# A nanobody against a putative mycobacterial anti-sigma-factor antagonist

The starting design is a 124-residue nanobody set against helices and loops of a putative anti-sigma-factor antagonist from Mycobacteriaceae. Every structure and binding outcome here comes from computation rather than experiment.

Target: MCRQLATVVTVDGVIDEINLDRLTALALRFVIPEKPYILDLSHVESFATHAVSLLSAIDERCYHRDVEWALIAGEPVRRALQNCTMTFPLADSVPDAMHEFAERLEERRRLLPLLTKKTA

Starting nanobody: QVKLEESGGGLVQAGGSLRLSCAASERILGVLIDAWFRQAPGAEREFVAVIARGGSDKYYADSVKGRFTISRDNAKVTVYLQMNNLKREDTAVYFCAVSNTPRSRSRGQIAFYWGQGTQVTVSS

The two are predicted to dock like this:
Amino acid sequence: MCRQLATVVTVDGVIDEINLDRLTALALRFVIPEKPYILDLSHVESFATHAVSLLSAIDERCYHRDVEWALIAGEPVRRALQNCTMTFPLADSVPDAMHEFAERLEERRRLLPLLTKKTA
Amino acid sequence: QVKLEESGGGLVQAGGSLRLSCAASERILGVLIDAWFRQAPGAEREFVAVIARGGSDKYYADSVKGRFTISRDNAKVTVYLQMNNLKREDTAVYFCAVSNTPRSRSRGQIAFYWGQGTQVTVSS
Repeated sequence: MCRQLATVVTVDGVIDEINLDRLTALALRFVIPEKPYILDLSHVESFATHAVSLLSAIDERCYHRDVEWALIAGEPVRRALQNCTMTFPLADSVPDAMHEFAERLEERRRLLPLLTKKTA
Repeated sequence: QVKLEESGGGLVQAGGSLRLSCAASERILGVLIDAWFRQAPGAEREFVAVIARGGSDKYYADSVKGRFTISRDNAKVTVYLQMNNLKREDTAVYFCAVSNTPRSRSRGQIAFYWGQGTQVTVSS
């Protein structure tokens, strides 16, 4: 078994209307088929409420490319999400997200014998 | 409630082809696999094909290997089963299934969503 590596995109500082479109476009380019994706916003100092559209875009791209992903949110991002009706795949840290990806791979492996077993 | 709806079944002559579709009414979060099963009259439900999420891994029952192909189109939220060179023993109700698990640290909590089935009948 090869250890599954993930693409980690880290953003620091401010995410606002000025840079949102450019950051979104850049972050989307790193969604790579067959690799899990981690968006690490834990060091973001300021996150406008409308910047949730970045998260929606990542979620949509990952869904369409069959890519599992996780969001590492700091307090500004968590605050922006309080009134958001969308749910995102939050993880506490990059290592935790990696652990969860590995566990889901193992769960898939455990399912296969159950699915291929003939019942008498 | 998420609903799965199969379509594309029908009557076909031996040697023919059919393409089954399975559409979900909404995205299912935490999906592990998409699968097709079938059940002939008087028999138990049996596995046909599976495609894993997070990769391109596909697995088939020996009886259909080389003749059936499973695929997924995420833009349409649809899973397909292309069935070629159909045989009388392929006659059955075909069910799509999706298996997921709750996110984050959930273990052993595997849920299955099943469609109502679509009839495939292969005549001689």

Numbering is sequential along each chain, with no antibody scheme. The binder's R27 and R72 form salt bridges with target D59 and D66, and its CDR1 backbone hydrogen-bonds to target R104. Hydrophobic side chains from all three CDRs and the framework cover target L111, L112 and L115. Each round mutates the best design so far, the template.

## Round 1: A52K/G54H/S104N/F112I

In CDR2, A52 grazes target D66 and R108, and G54 makes a backbone hydrogen bond to that aspartate. In CDR3, S104 has no steady partner, while F112 rests on target L111 and L115.

The variant is predicted to bind less avidly than the template, which stays. No reliable pose emerges to show which mutation is responsible.

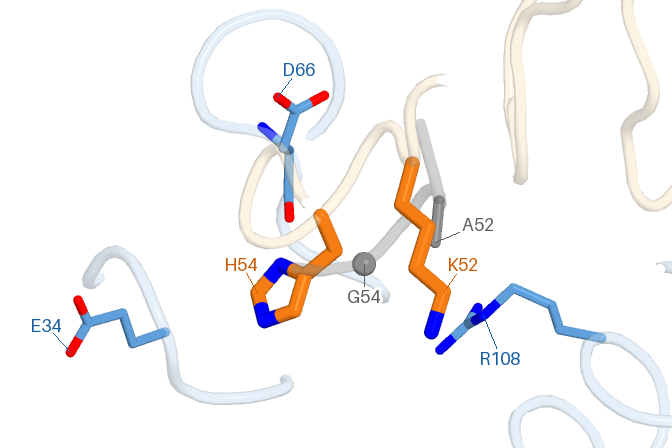
G54H and A52K, with old side chains gray, new ones orange, and target E34, D66 and R108 blue. Here and below, any dashes link polar atoms that lie close in one sampled model; the text counts only contacts that most of the models share.

## Round 2: G30F

G30 in CDR1 hydrogen-bonds through its backbone to target R104.

G30F gives a better predicted binder and becomes the template. The ring lies against target P89 and R104, and binder V31 and L32 gain backbone bonds to target R108, although two contacts with target L115 lapse. Covering proline and the arginine's aliphatic stem probably buries nonpolar surface and settles the loop.

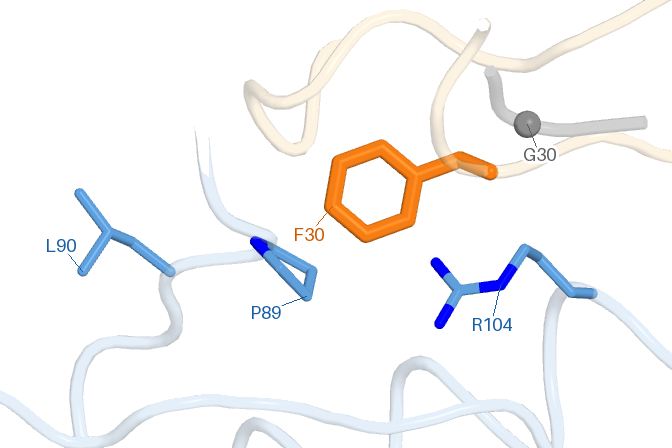
G30F beside target P89, L90 and R104.

## Round 3: R27V/V31I/S99D

In CDR1, R27 pairs with target D59 and leans on target Y63, while V31's backbone bonds to target R108. S99 in CDR3 brushes target L111.

This binder is predicted to underperform the template by far and is dropped. It has no dependable pose, but losing the salt bridge and placing a charge near leucine are both plausible costs.

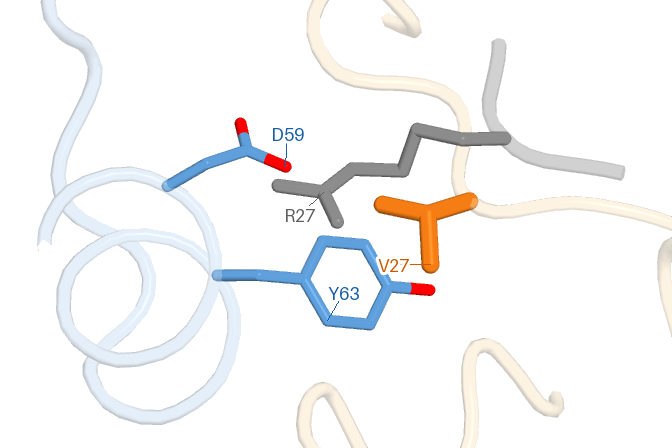
R27V laid onto the earlier pose, with target D59 and Y63.

## Round 4: G55N/T101L

G55 in CDR2 lightly touches target D66, as T101 in CDR3 does target R104 and E107.

The pair raises predicted affinity and is carried forward. N55 remains marginal, whereas L101 packs along target E103, R104 and E107. Leucine may suit the methylene groups of these charged residues, though its effect is not isolated.

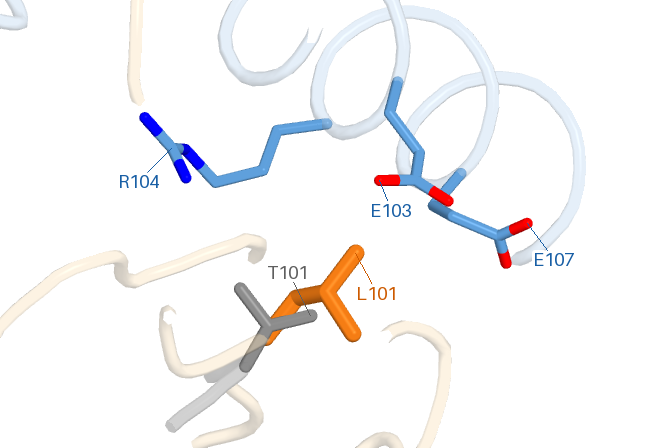
T101L beside target E103, R104 and E107.

## Round 5: F30G/R53W

Binder F30 covers target P89 and R104, and R53 in CDR2 has a backbone bond to target R108.

The computed call is that binding is down, so the template stands. W53 keeps its bond and adds packing on target Y63, D66 and E68, but binder V31 and L32 lose their bonds to target R108. This reversal of round 2 suggests that removing the phenyl ring is the cost.

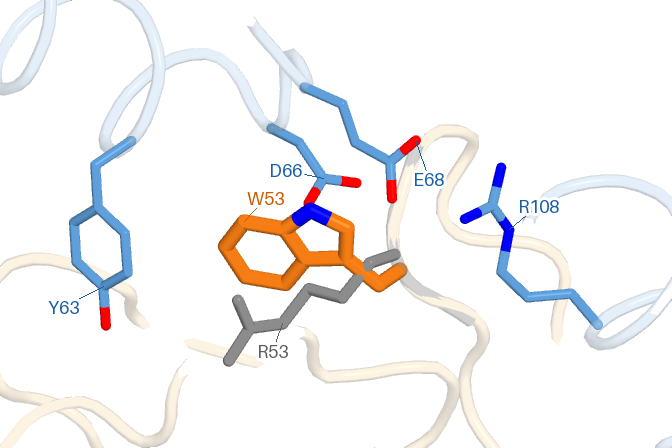
R53W among target Y63, D66, E68 and R108.

## Round 6: I33W/R103H

I33 in CDR1 just reaches target L111 and L115. R103 in CDR3 packs on target L90, A91 and E100, bonds to that leucine's backbone and pairs with target D92.

In the model the combination appears neutral, and it is not kept. W33 packs on both leucines, while H103 only grazes target E100, so a gain may cancel a loss.

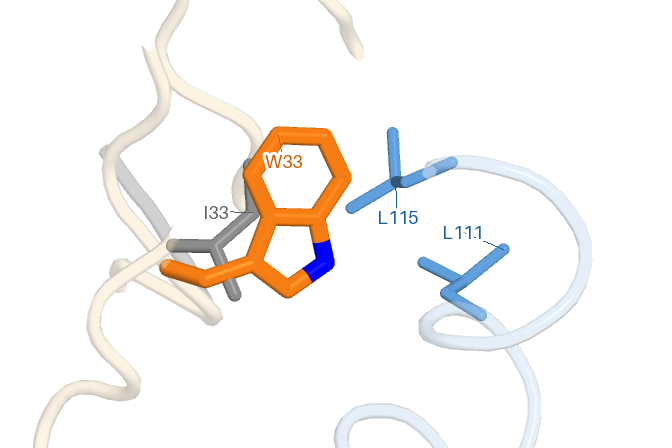
I33W beside target L111 and L115.

## Round 7: V31A

Binder V31 engages target R108 through its backbone.

The V31A variant is expected to bind less avidly, and valine stays. A31 bonds to target R104 instead, binder L32 loses its bond to target R108, and binder F30 leaves target P89. The branched side chain may hold CDR1 in shape for its neighbours.

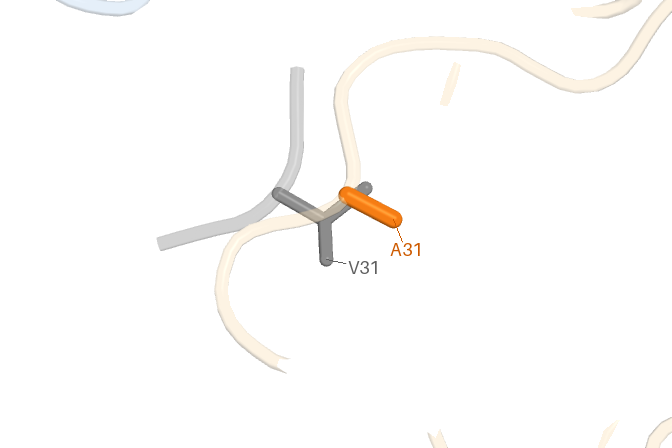
V31A, with no target residue near enough to draw.

## Round 8: F30Y/L32F

Binder F30 rests on target P89 and R104. Its neighbour L32 lies along target R104, E107 and R108, with a backbone bond to the last.

The prediction is a far worse binder, and the template holds. Y30 retains only target P89, F32 shifts toward target L111, and both CDR1 backbone bonds to target R108 disappear. The added bulk probably pushes the loop out of register.

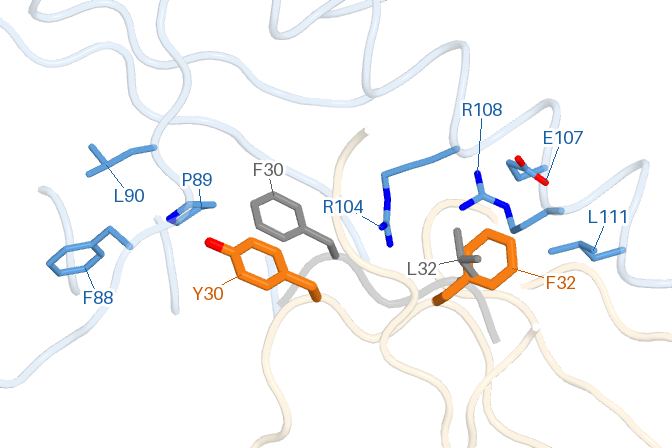
L32F and F30Y near target P89, R104, E107, R108 and L111.

## Round 9: I33F/R53W

Binder I33 skims target L111 and L115, and binder R53 bonds through its backbone to target R108.

The binder with I33F/R53W is expected to outbind the template and replaces it. F33 packs on target L111, L112 and L115, while W53 adds target Y63 and keeps the backbone bond. Both rings plausibly bury more surface, but their shares cannot be separated.

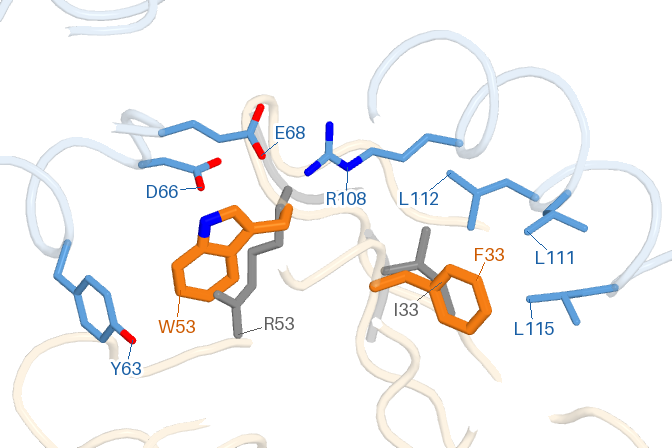
I33F and R53W with target Y63, R108, L111, L112 and L115.

## Round 10: R27T/F30Y/G54R/N55H

Binder R27 engages target D59 and Y63, and binder F30 covers target P89 and R104. In CDR2, the G54 and N55 backbones bond to target D66.

These mutations sharply lower predicted affinity and are discarded. Several anchors change together, and without a trustworthy pose the cause stays open.

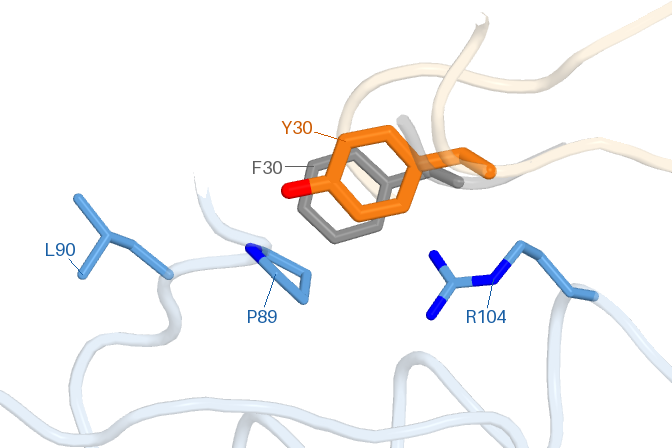
F30Y beside target P89, L90 and R104.

## Round 11: F30W/S104P/R105L

Binder F30 sits on target P89 and R104. In CDR3, S104 lacks a lasting contact and R105 brushes target D96 and E100.

Predicted binding is down, leaving the template unchanged. W30 keeps the same partners, P104 finds none, and L105 packs on target E100 and E103 as binder L101 loses the latter. These contacts do not clearly explain the decline.

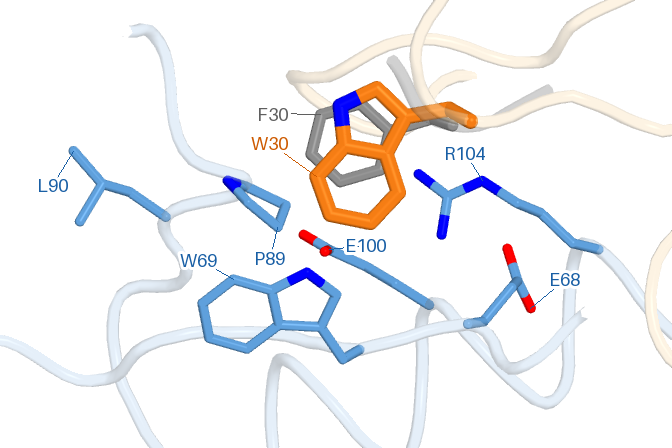
F30W near target E68, W69, P89 and R104.

## Round 12: S56R/G108P/I110V

S56 in CDR2 hydrogen-bonds to target D66. In CDR3, G108 has no steady partner and I110 lies on target E107 and L111.

By computation, the set appears to boost binding, and it becomes the template. R56 forms a salt bridge with target D66, although binder G54 loses its bond there. P108 grazes target E103, V110 preserves the packing, and binder R103 pairs with target E100. Charge pairing and a stiffer CDR3 may both contribute.

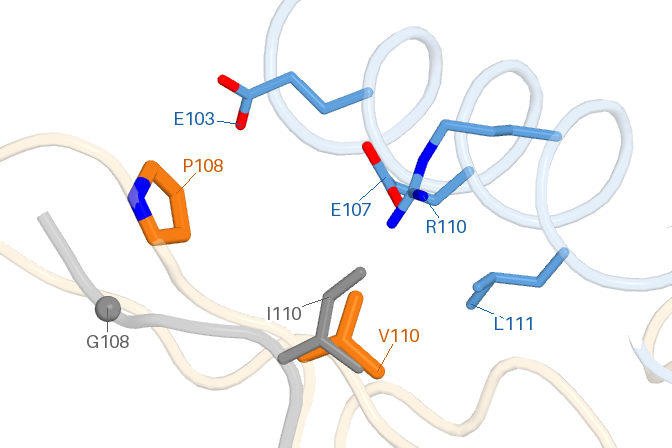
I110V and G108P beside target E103, E107, R110 and L111.

## Round 13: L29P/A52L/S99A/F112W

L29 in CDR1 packs on target T87, F88 and P89. Binder A52 and S99 skim target L112 and L111 respectively, and binder F112 now has no stable contact.

This variant is predicted to bind more avidly and is carried forward. W112 reaches target L115, L52 grazes target D66, and P29 and A99 make no steady contact. Binder R27 pairs with target E60 and binder G54 regains its bond, while binder W53 loses its bond to target R108. New packing and altered loop shape may outweigh the losses.

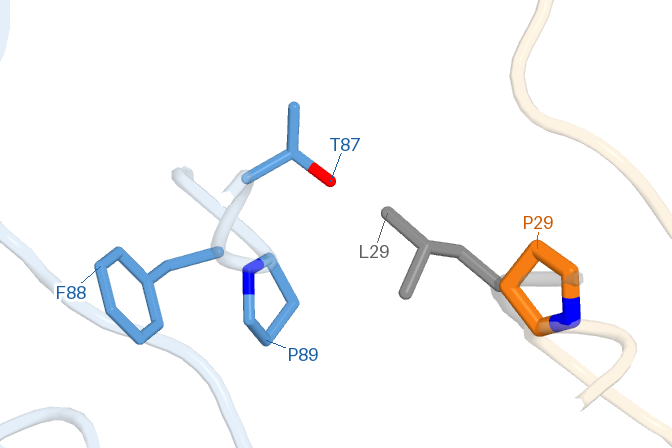
L29P beside target T87, F88 and P89.

## Round 14: G54H/Y59R/P108N/V110E

In CDR2, G54 bonds to target D66 and Y59 covers target L112. In CDR3, P108 brushes target E103 and V110 rests on target L111.

The result is a far worse predicted binder, which is set aside. H54 trades the bond for packing on target L105 and R108, and R59 touches target L112 and T116. N108 and E110 both engage target R110, but the new glutamate also sits near target E107. Repulsion and the lost bond probably outweigh the added contacts.

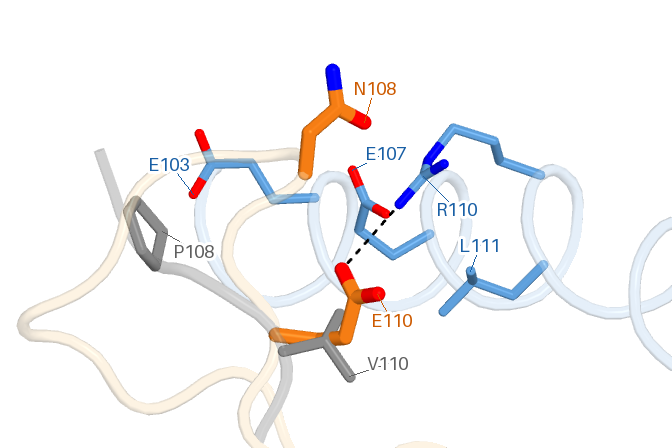
V110E and P108N beside target E103, E107, R110 and L111.

## Round 15: R27I/F33M/G54K/R56S

Binder R27 engages target E60 and Y63, and binder F33 covers target L111 and L115. In CDR2, G54 and R56 both hold target D66.

This binder is predicted to fall far short of the template, which stays. No reliable pose is found, though removing two salt-bridging arginines is a likely cost.

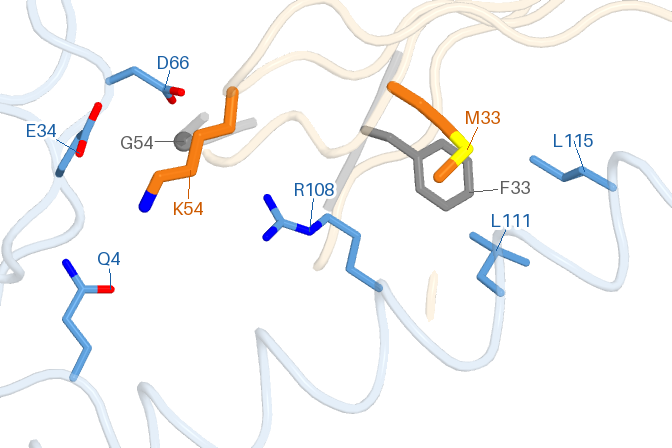
G54K and F33M with target E34, D66, R108, L111 and L115.

## The final design

The best design is the template from round 13, predicted to bind far better than the start through a confidently modelled interface.

Final nanobody: QVKLEESGGGLVQAGGSLRLSCAASERIPFVLFDAWFRQAPGAEREFVAVILWGNRDKYYADSVKGRFTISRDNAKVTVYLQMNNLKREDTAVYFCAVANLPRSRSRPQVAWYWGQGTQVTVSS

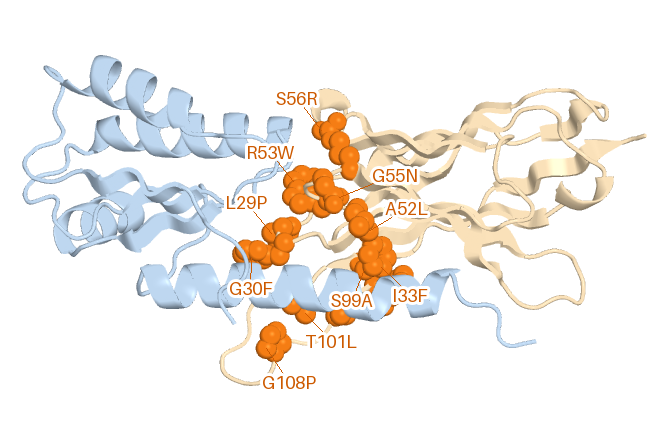
The final complex, with the target pale blue, the binder pale orange and side chains that differ from the start as orange spheres.

## What this target wants

The predictions favor phenylalanine at binder position 30, against target P89 and R104, and valine at 31, with the CDR1 backbone bonded to target R108. Only these two preferences rest on single mutations.

Combined mutations point to aromatic binder residues at 33 and 112 over the target's leucine patch, tryptophan at 53 against target Y63, and leucine at 101 along target E103, R104 and E107. The target's acidic E60, D66 and E100 are met by binder arginines at 27, 56, 72 and 103.

The predictions disfavor shrinking binder residue 30 or 31. With less certainty, because other mutations came along, they also argue against larger rings at 30, an aromatic at 32, an acid at 110, and replacing the binder's R27 or G54.